Designing a nanobody against a putative Pseudomonadaceae membrane protein

The target is a putative membrane protein from Pseudomonadaceae: MKTAHMFKTGALAVAMSFAASSAWAMEAEEFVDSAAEKGFAEIETSKLALERGQAEEVNQFAQKMIEDHRSTNEELKEMAQKKNIEFPDDATLMDRGKAMILQLREGENFDQAYANNQVVAHEQTIEIYEQASQELQDEELKKWASDQLGMLRDHYGEAKQLQTQTGAEDGGNNNSGNGGSGSNTGMNNTSGGSGQGNTGGN

The starting nanobody, numbered sequentially along its chain, is: QVQLVESGGGLVQAGGSLRLSCVVSGSIPVLYAMGWYRQAPGKQRELVAAITNFGRTKYVDSVKGRFTISKDNAKKTVYLQMNSLKPEDTADYFCNLQPRLKDKLDVWGQGTQVTVSS

Backbone model:
Amino acid sequence: MKTAHMFKTGALAVAMSFAASSAWAMEAEEFVDSAAEKGFAEIETSKLALERGQAEEVNQFAQKMIEDHRSTNEELKEMAQKKNIEFPDDATLMDRGKAMILQLREGENFDQAYANNQVVAHEQTIEIYEQASQELQDEELKKWASDQLGMLRDHYGEAKQLQTQTGAEDGGNNNSGNGGSGSNTGMNNTSGGSGQGNTGGN
Amino acid sequence: QVQLVESGGGLVQAGGSLRLSCVVSGSIPVLYAMGWYRQAPGKQRELVAAITNFGRTKYVDSVKGRFTISKDNAKKTVYLQMNSLKPEDTADYFCNLQPRLKDKLDVWGQGTQVTVSS
């Protein structure tokens, strides 16, 4: 007598609804790490632009980025120290950014690659600071992150202008600029190798 | 879209060890955290361990010193090394990725069962 036991127990708990959010909001240490990394990468990338950049507009933009992001990173470092938050050391920050820096150094048409990189980099930095300004429980860091957004958005607009001035793909406007901000934000997806590192830290 | 696939669960004697793996595929957000959660029979899902993109870790008190979360960015894999396992560690273990962006939902794996026999 043979009973057909052909039903595989395929009813896994596959249909579980995971609508519950995780209990782990962005913390001050995570913000300090991410902001320090972006600021350091900005400084080092713009130093490279002073070395390799051809256009005067690239040189002027890069000088401003170095000055502003050094000031921002020094403020962040001081706040982290006051709060007993470990600030990433330069060796760690360099290791995390070196692949992107090397790609820019060895690529062709530096000015266009730099302009594209700066647009993407500032989009990502703005996302980090916006999240921090909404989620951090540390009120001092939360307000500080919010206060930096004006400068970061100005930098983003300047990077978009730099795209136009260098003839980068998104900036191929043949007319005088519109003071353009964010009009192609949905198209500025980073798959073109604009120097955005993977989330891979060593 | 991001997908998470867990492996490494199974039956183990108390005092033993297991290593869970979570392989990440798809378009990974620029800012995120990952974690392991567990759900024992009759209990709510709880965080076990979490790791940020930059490698900072957090553990629930009951696993501190016994469990270690780690990641291998080249393999896009997050691990949970579980040592000195106890019967109360018996649960379904779920990998989680939390985008650190407003209005983005967490991603969950399907889970892997861990059974610790006494």

All structures and binding outcomes here are computer predictions, and none has been measured.

The first variant alters the binder by N53->Y in CDR2. Its predicted grip is looser than that of the starting design, our reference. The binder's N53 rests against T199 in the target's glycine-rich tail, and with tyrosine the model finds no reliable placement for the nanobody. The ring may be too bulky for this spot.

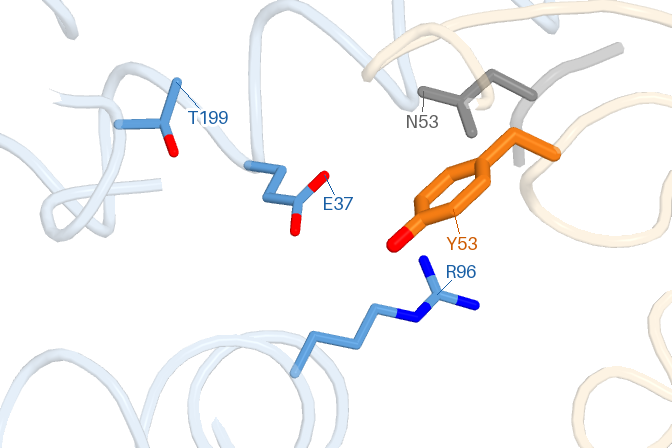
N53->Y with target residues E37, R96 and T199, showing the old side chain in gray, the new one in orange and the target in blue. Here and below, any dashes link polar atoms that lie close in one sampled model; the description keeps to bonds found in a majority of the models.

The variant combining T52->S in CDR2 with L101->F, K102->P and K104->E in CDR3 has an estimated affinity far below the reference's. Originally T52 touches the target's E30, L101 touches its E127, and the backbone of K102 hydrogen-bonds to its Q131, while K104 has no lasting partner. No dependable complex emerges afterward. Proline could distort CDR3, but the blame cannot be assigned to one change.

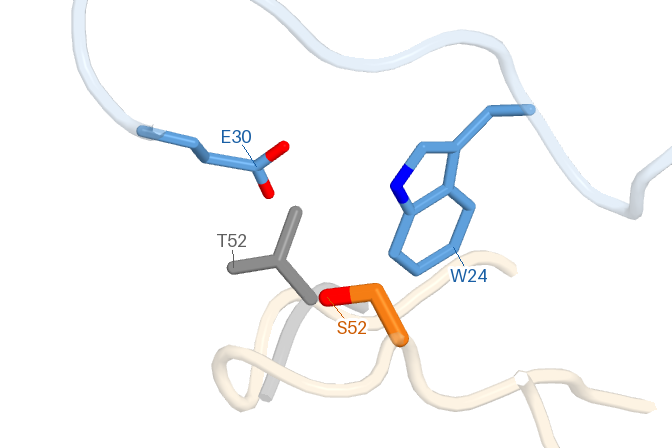
T52->S beside the target's W24 and E30.

Carrying A50->T in CDR2, the binder forms a predicted interaction that roughly matches the reference's. Threonine lies against the target's W24, as alanine does. The binder shifts, bringing its Q98 against W24 and its K71 near the target's R96, a like charge. There seems to be room for a slightly larger side chain but no clear benefit, so alanine stays.

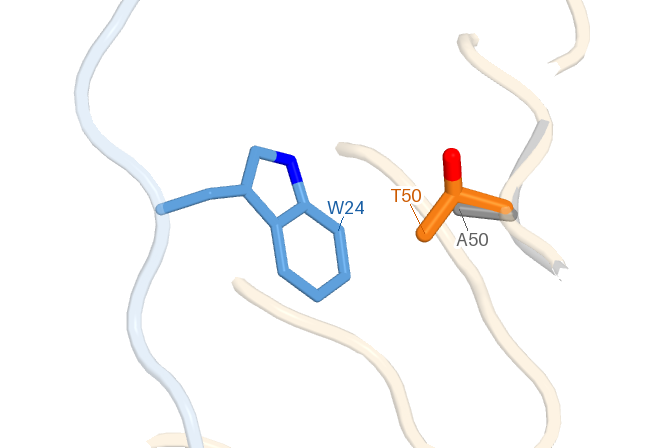
A50->T next to the target's W24, with the old binder laid onto the new pose.

Under L31->V in CDR1 and T52->N, F54->E and R56->H in CDR2, predicted affinity drops steeply. In the reference, L31 meets the target's M26 and I128, and T52 its E30. F54 lies across target residues D33, E37, P88 and R96, while R56 forms a salt bridge with D33 and a hydrogen bond to the backbone of E86. The variant has no trustworthy pose. Adding a negative charge and removing a positive one plausibly suits this acidic patch poorly, though neither change is tested alone.

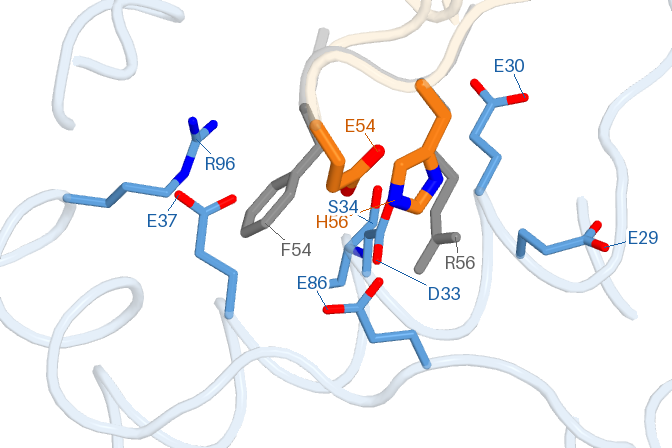
F54->E and R56->H laid onto the reference pose, near target residues including E29, D33, E37, E86 and R96.

Changing the binder by R100->Y in CDR3 greatly loosens its modelled grip. The arginine hydrogen-bonds to the backbone of the target's W24, rests against M26 and forms a salt bridge with E30. Tyrosine offers bulk without the positive charge or flexible reach, which probably explains why the model can no longer place the binder with confidence.

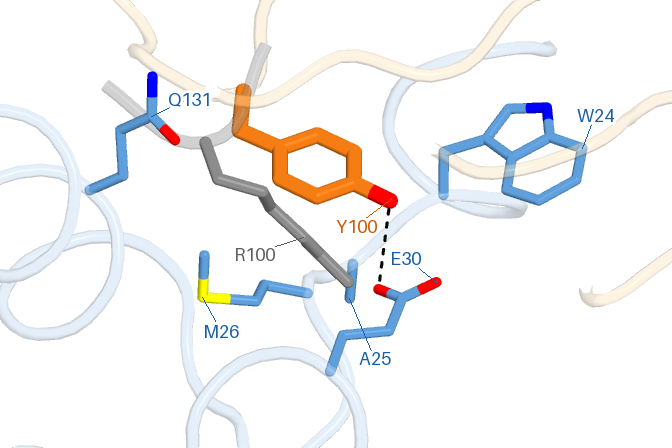
R100->Y among the target's W24, A25, M26, E30 and Q131.

The Y32->E variant, changed in CDR1, is estimated to bind far more weakly than the reference. The tyrosine's only steady partner is the target's T199, and glutamate leaves the binding position uncertain. That contact hardly explains so large a loss. The ring may support the binder's own loops, or the acidic target may disfavor another negative charge.

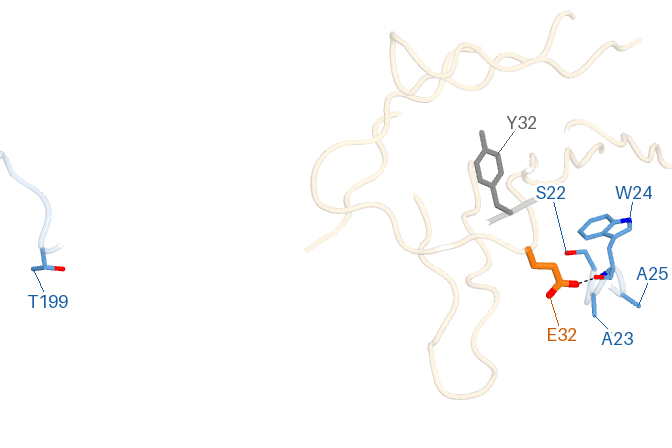
Y32->E with the target's S22, A23, W24, A25 and T199.

With D106->N in CDR3, the computed interaction is about as strong as the reference's. Aspartate only grazes the target's S21 and S22, and after a shift in pose asparagine grazes A23. The charge appears to matter little at this edge of the interface, and the reference keeps D106.

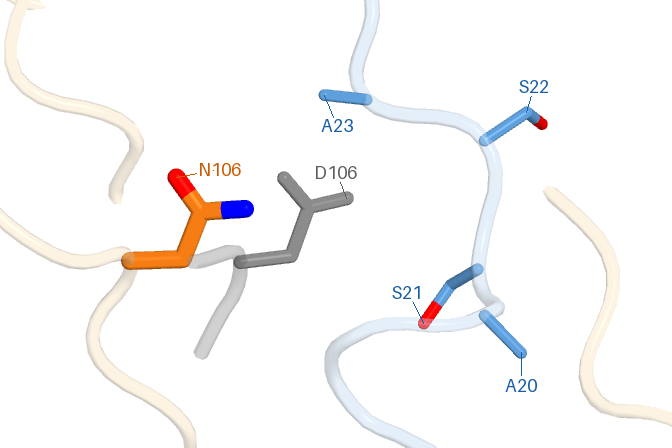
D106->N alongside the target's A20, S21, S22 and A23.

Under V30->D and L31->I in CDR1, N53->K in CDR2 and D106->L in CDR3, expected affinity falls sharply. In the reference, V30 touches the target's Q124, L31 its M26 and I128, and N53 its T199, with D106 at the margin. The model cannot settle on a complex for the variant. A charge in place of the nonpolar V30 is one possible cause among several.

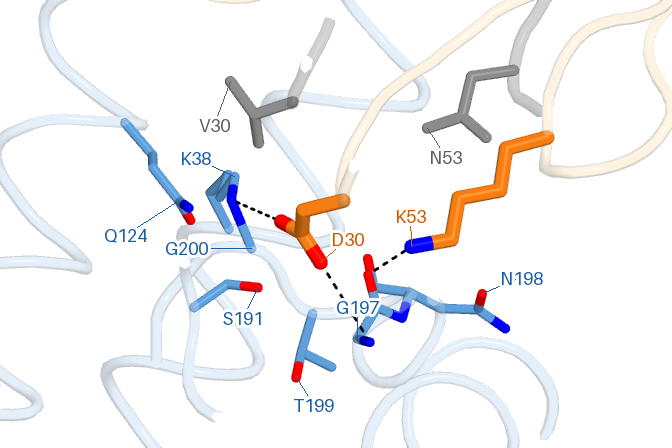
N53->K and V30->D with target residues including K38, Q124 and T199.

The binder is next altered by R100->H, and its predicted hold becomes much weaker. No convincing pose remains. Histidine is shorter than arginine and mostly uncharged at neutral pH, so it is a poor substitute for bonding to the target's E30 and the backbone of W24. Together with the tyrosine result, this suggests the site needs arginine's combination of length, charge and hydrogen-bond donors.

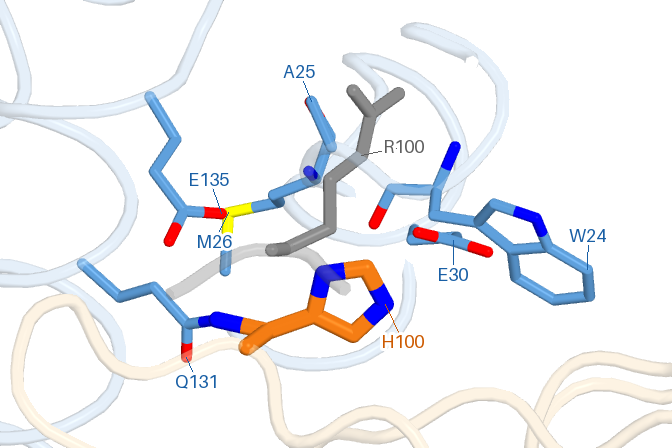
R100->H with the target's W24, A25, M26, E30, Q131 and E135.

The V30->F variant's affinity is estimated to be far higher than the reference's. Valine reaches only the target's Q124, whereas phenylalanine also meets K38 and I128. The larger ring probably fills space between these helical residues, covering isoleucine and the nonpolar stems of lysine and glutamine. As the pose adjusts, the binder's L31 meets the target's S34 and its Q98 hydrogen-bonds to the backbone of S22. The gain comes even though the binder's K71 approaches the like-charged R96. This variant becomes the reference.

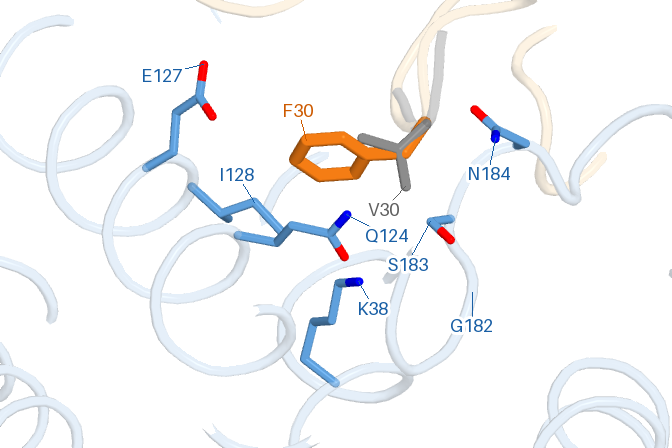
V30->F near target residues including K38, Q124, E127 and I128, with the old binder laid onto the new pose.

Carrying F30->R, I51->L, G55->A and R100->E, the binder is predicted to interact far more weakly than the new reference, and its placement is unresolved. I51 and G55 in CDR2 have no stable target contacts to lose. The other changes remove the ring beside the target's K38 and I128 and turn the salt-bridge partner of its E30 into a like charge. Either could plausibly be costly.

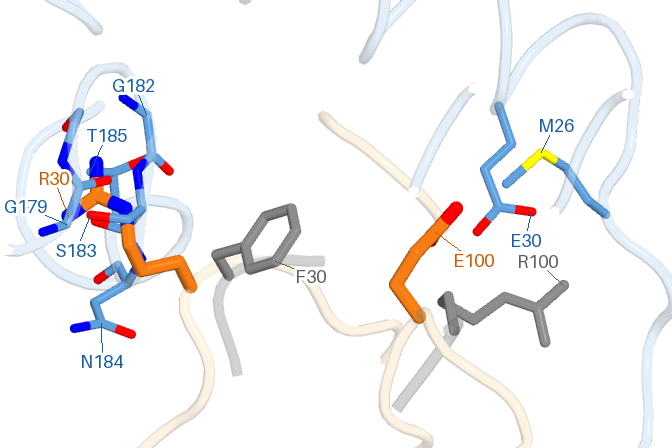
F30->R and R100->E laid onto the reference pose, with the target's M26, E30 and tail residues including G182 and S183.

Under L31->Y, Y32->G, N53->A and K104->L, modelled affinity moves far downward. In the current reference, L31 touches the target's S34, the backbone of N53 hydrogen-bonds to its R96, and K104 forms a salt bridge with its E135. Y32 has no regular partner. The variant yields no credible complex. Leucine cannot keep the salt bridge and glycine may make CDR1 floppier, but their effects cannot be separated.

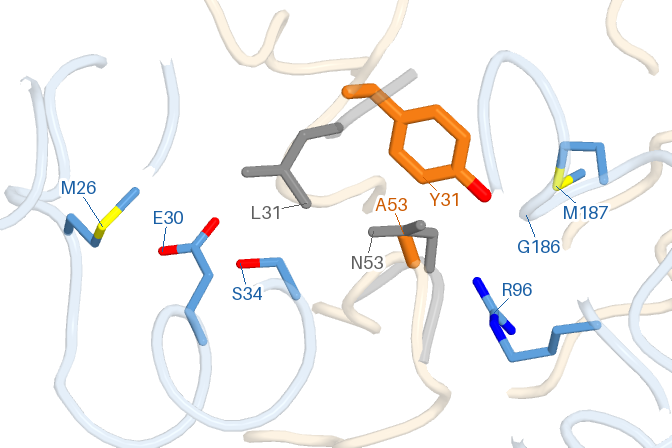
L31->Y and N53->A laid onto the reference pose, near target residues including M26, E30, S34 and R96.

Altering the binder by F30->V, G55->D, K104->P and D106->N loosens its predicted grip considerably. Valine keeps the target's Q124 but gives up K38 and I128, and proline loses the salt bridge to E135. Position 55 still has no steady contact and position 106 remains marginal. The pose moves, adding some contacts but breaking the hydrogen bonds from the binder's Q98 and R100 to the target backbone at S22 and A25, respectively. The loss fits the earlier benefit of F30, although the other changes may contribute.

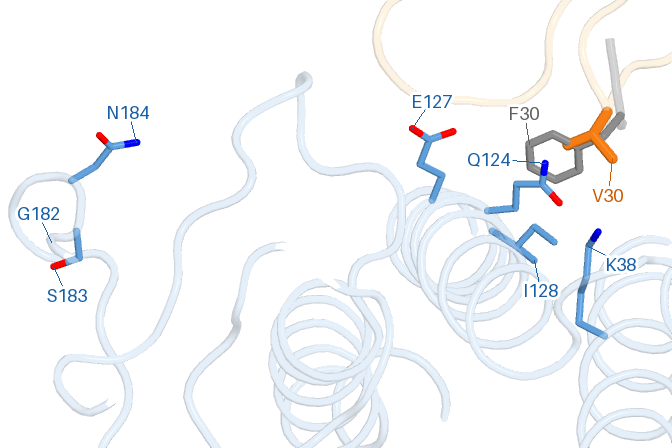
F30->V near target residues including K38, Q124, E127 and I128.

The variant with P29->K, F30->T, R100->L and D106->F has an estimated affinity well below the reference's, and no pose can be trusted. The binder's P29 and D106 have little contact with the target. Threonine, however, lacks the broad surface that F30 presents to the target's K38, Q124 and I128, and leucine cannot make the polar bonds of R100. Those are the likeliest causes.

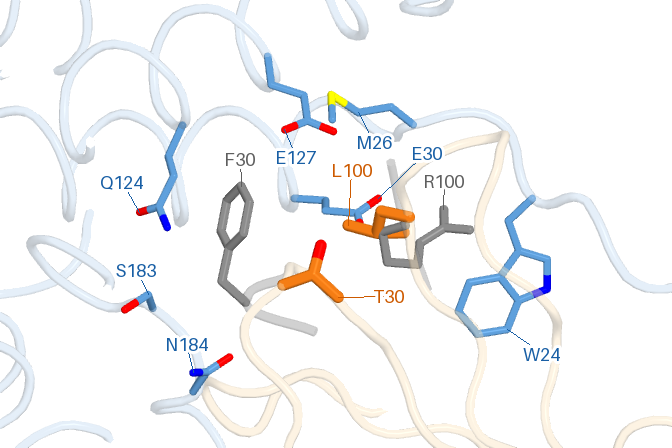
R100->L and F30->T laid onto the reference pose, near target residues including W24, M26, E30 and Q124.

Carrying I28->L and L31->M in CDR1 with P99->D and D103->G in CDR3, the binder forms a stronger predicted interaction than the reference. Only position 31 has steady target contacts: leucine touches S34, while the longer, more flexible methionine also reaches M26 and E30. The other changes might act through loop shape, so methionine cannot take sole credit.

The pose shifts too. The binder's framework residues Y37 and W108 engage the target's S22, and the backbone of R100 gains a hydrogen bond to Q131. R100 keeps its salt bridge to the target's E30 but no longer nestles against it, L101 leaves Q131, and K104 loses its salt bridge to E135. All four changes pass into the new reference.

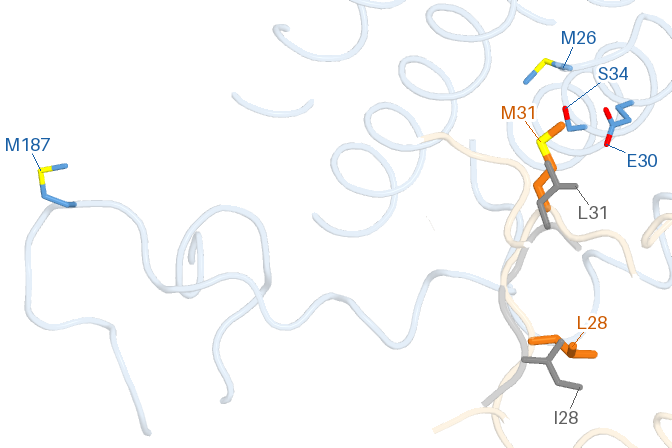
L31->M and I28->L with the target's M26, E30, S34 and M187.

Under L28->I, N53->S, F54->I and D106->N, computed affinity declines sharply. The binder docks differently, with position 28 still making no steady contact. N53 bonds to the target's R96 through both backbone and side chain, whereas serine only brushes E30. F54 spans the target's D33, E37, P88, L93 and R96, but isoleucine reaches just E30 and D33. Position 106 trades a hydrogen bond to S22 for a glancing contact with F18. The smaller CDR2 side chains may fail to hold the R96 region, though neither is isolated.

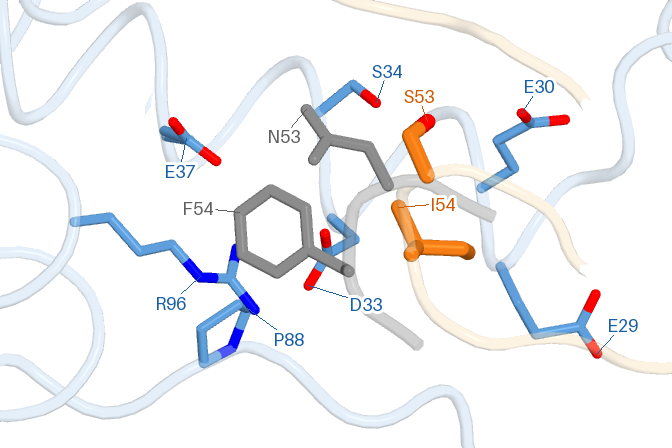
F54->I and N53->S among target residues including E30, D33, E37, P88 and R96.

The binder is altered by F30->M, A50->L, N53->D and R56->I, and its expected grip is much looser. In the reference, F30 lies against the target's E37, K38, Q124 and I128, A50 against W24, and N53 bonds to R96. R56 supplies the salt bridge to D33, which isoleucine cannot make. Leucine might also crowd W24, but without a well-defined pose the cause stays open.

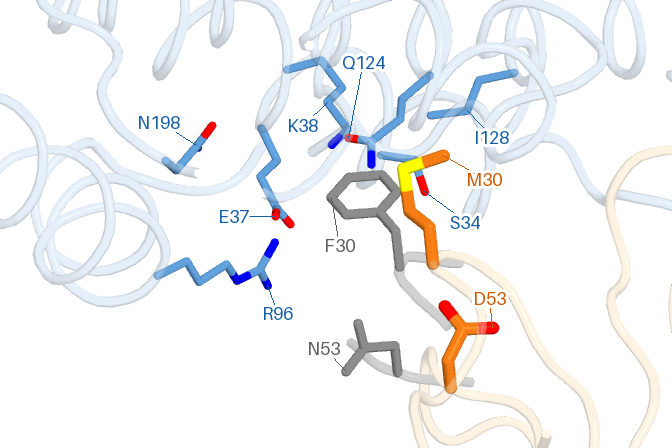
F30->M and N53->D near target residues including E37, K38, R96, Q124 and I128.

The variant with F30->S, M31->W, R100->V and L101->Y is estimated to bind far less tightly than the reference. In a shifted pose, tryptophan covers the target's S34, E37, K38 and I128. Tyrosine extends beyond leucine's contact with I128 to M26, S34 and Q131, hydrogen-bonding to S34. Serine, though, leaves the helices for a bond to the backbone of G193, and valine merely touches E30, without arginine's salt bridge or hydrogen bonds. The binder's Y37 also loses its bond to S22. The new aromatic contacts apparently do not make up for these losses.

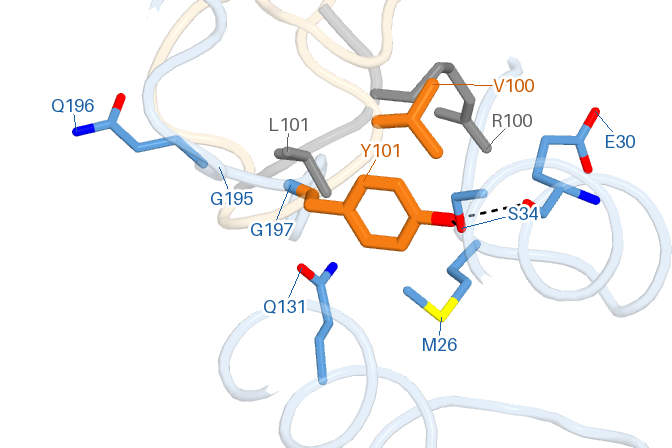
L101->Y and R100->V with target residues including M26, E30, S34 and Q131.

The best design overall carries V30->F together with I28->L, L31->M, P99->D and D103->G. Its interface is modelled with confidence, and it is predicted to bind far better than the start.

Its sequence is: QVQLVESGGGLVQAGGSLRLSCVVSGSLPFMYAMGWYRQAPGKQRELVAAITNFGRTKYVDSVKGRFTISKDNAKKTVYLQMNSLKPEDTADYFCNLQDRLKGKLDVWGQGTQVTVSS

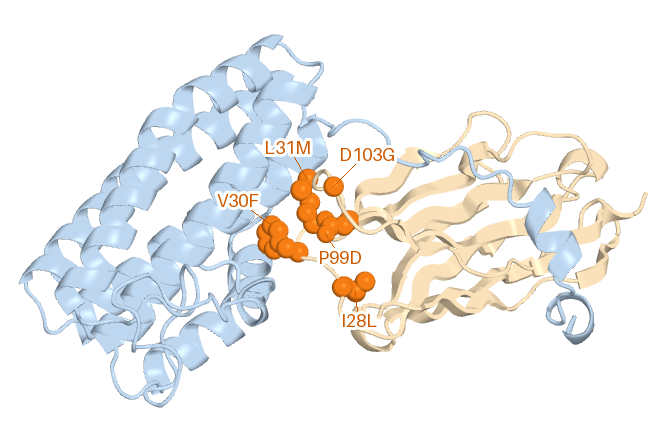
The final complex, with the target in pale blue, the binder in pale orange and the side chains that differ from the start as orange spheres.

For this target, the predictions favor a large aromatic side chain at binder position 30, against the target's E37, K38, Q124 and I128. They also favor arginine at 100, pairing with the target's E30 and bonding to its backbone at W24 and A25. These positions have the clearest support from single changes. Methionine at 31 appears to suit the target's M26, E30 and S34, although it arrives as part of a group.

In CDR2, the models favor keeping asparagine at 53 to bond with the target's R96, phenylalanine at 54 to cover the patch around P88 and L93, and the positive R56 and K58 opposite D33 and E27. The case for the last three rests on contacts or combined changes. The binder's small A33 and A50 accommodate the target's W24, with threonine tolerated at 50, while its Y37, Q98, D106 and W108 gather around S22.

The predictions argue against tyrosine at binder position 53, glutamate at 32, and trading away F30 or R100. Every variant that replaces either of those two fares far worse in the models, even when it gains contacts elsewhere.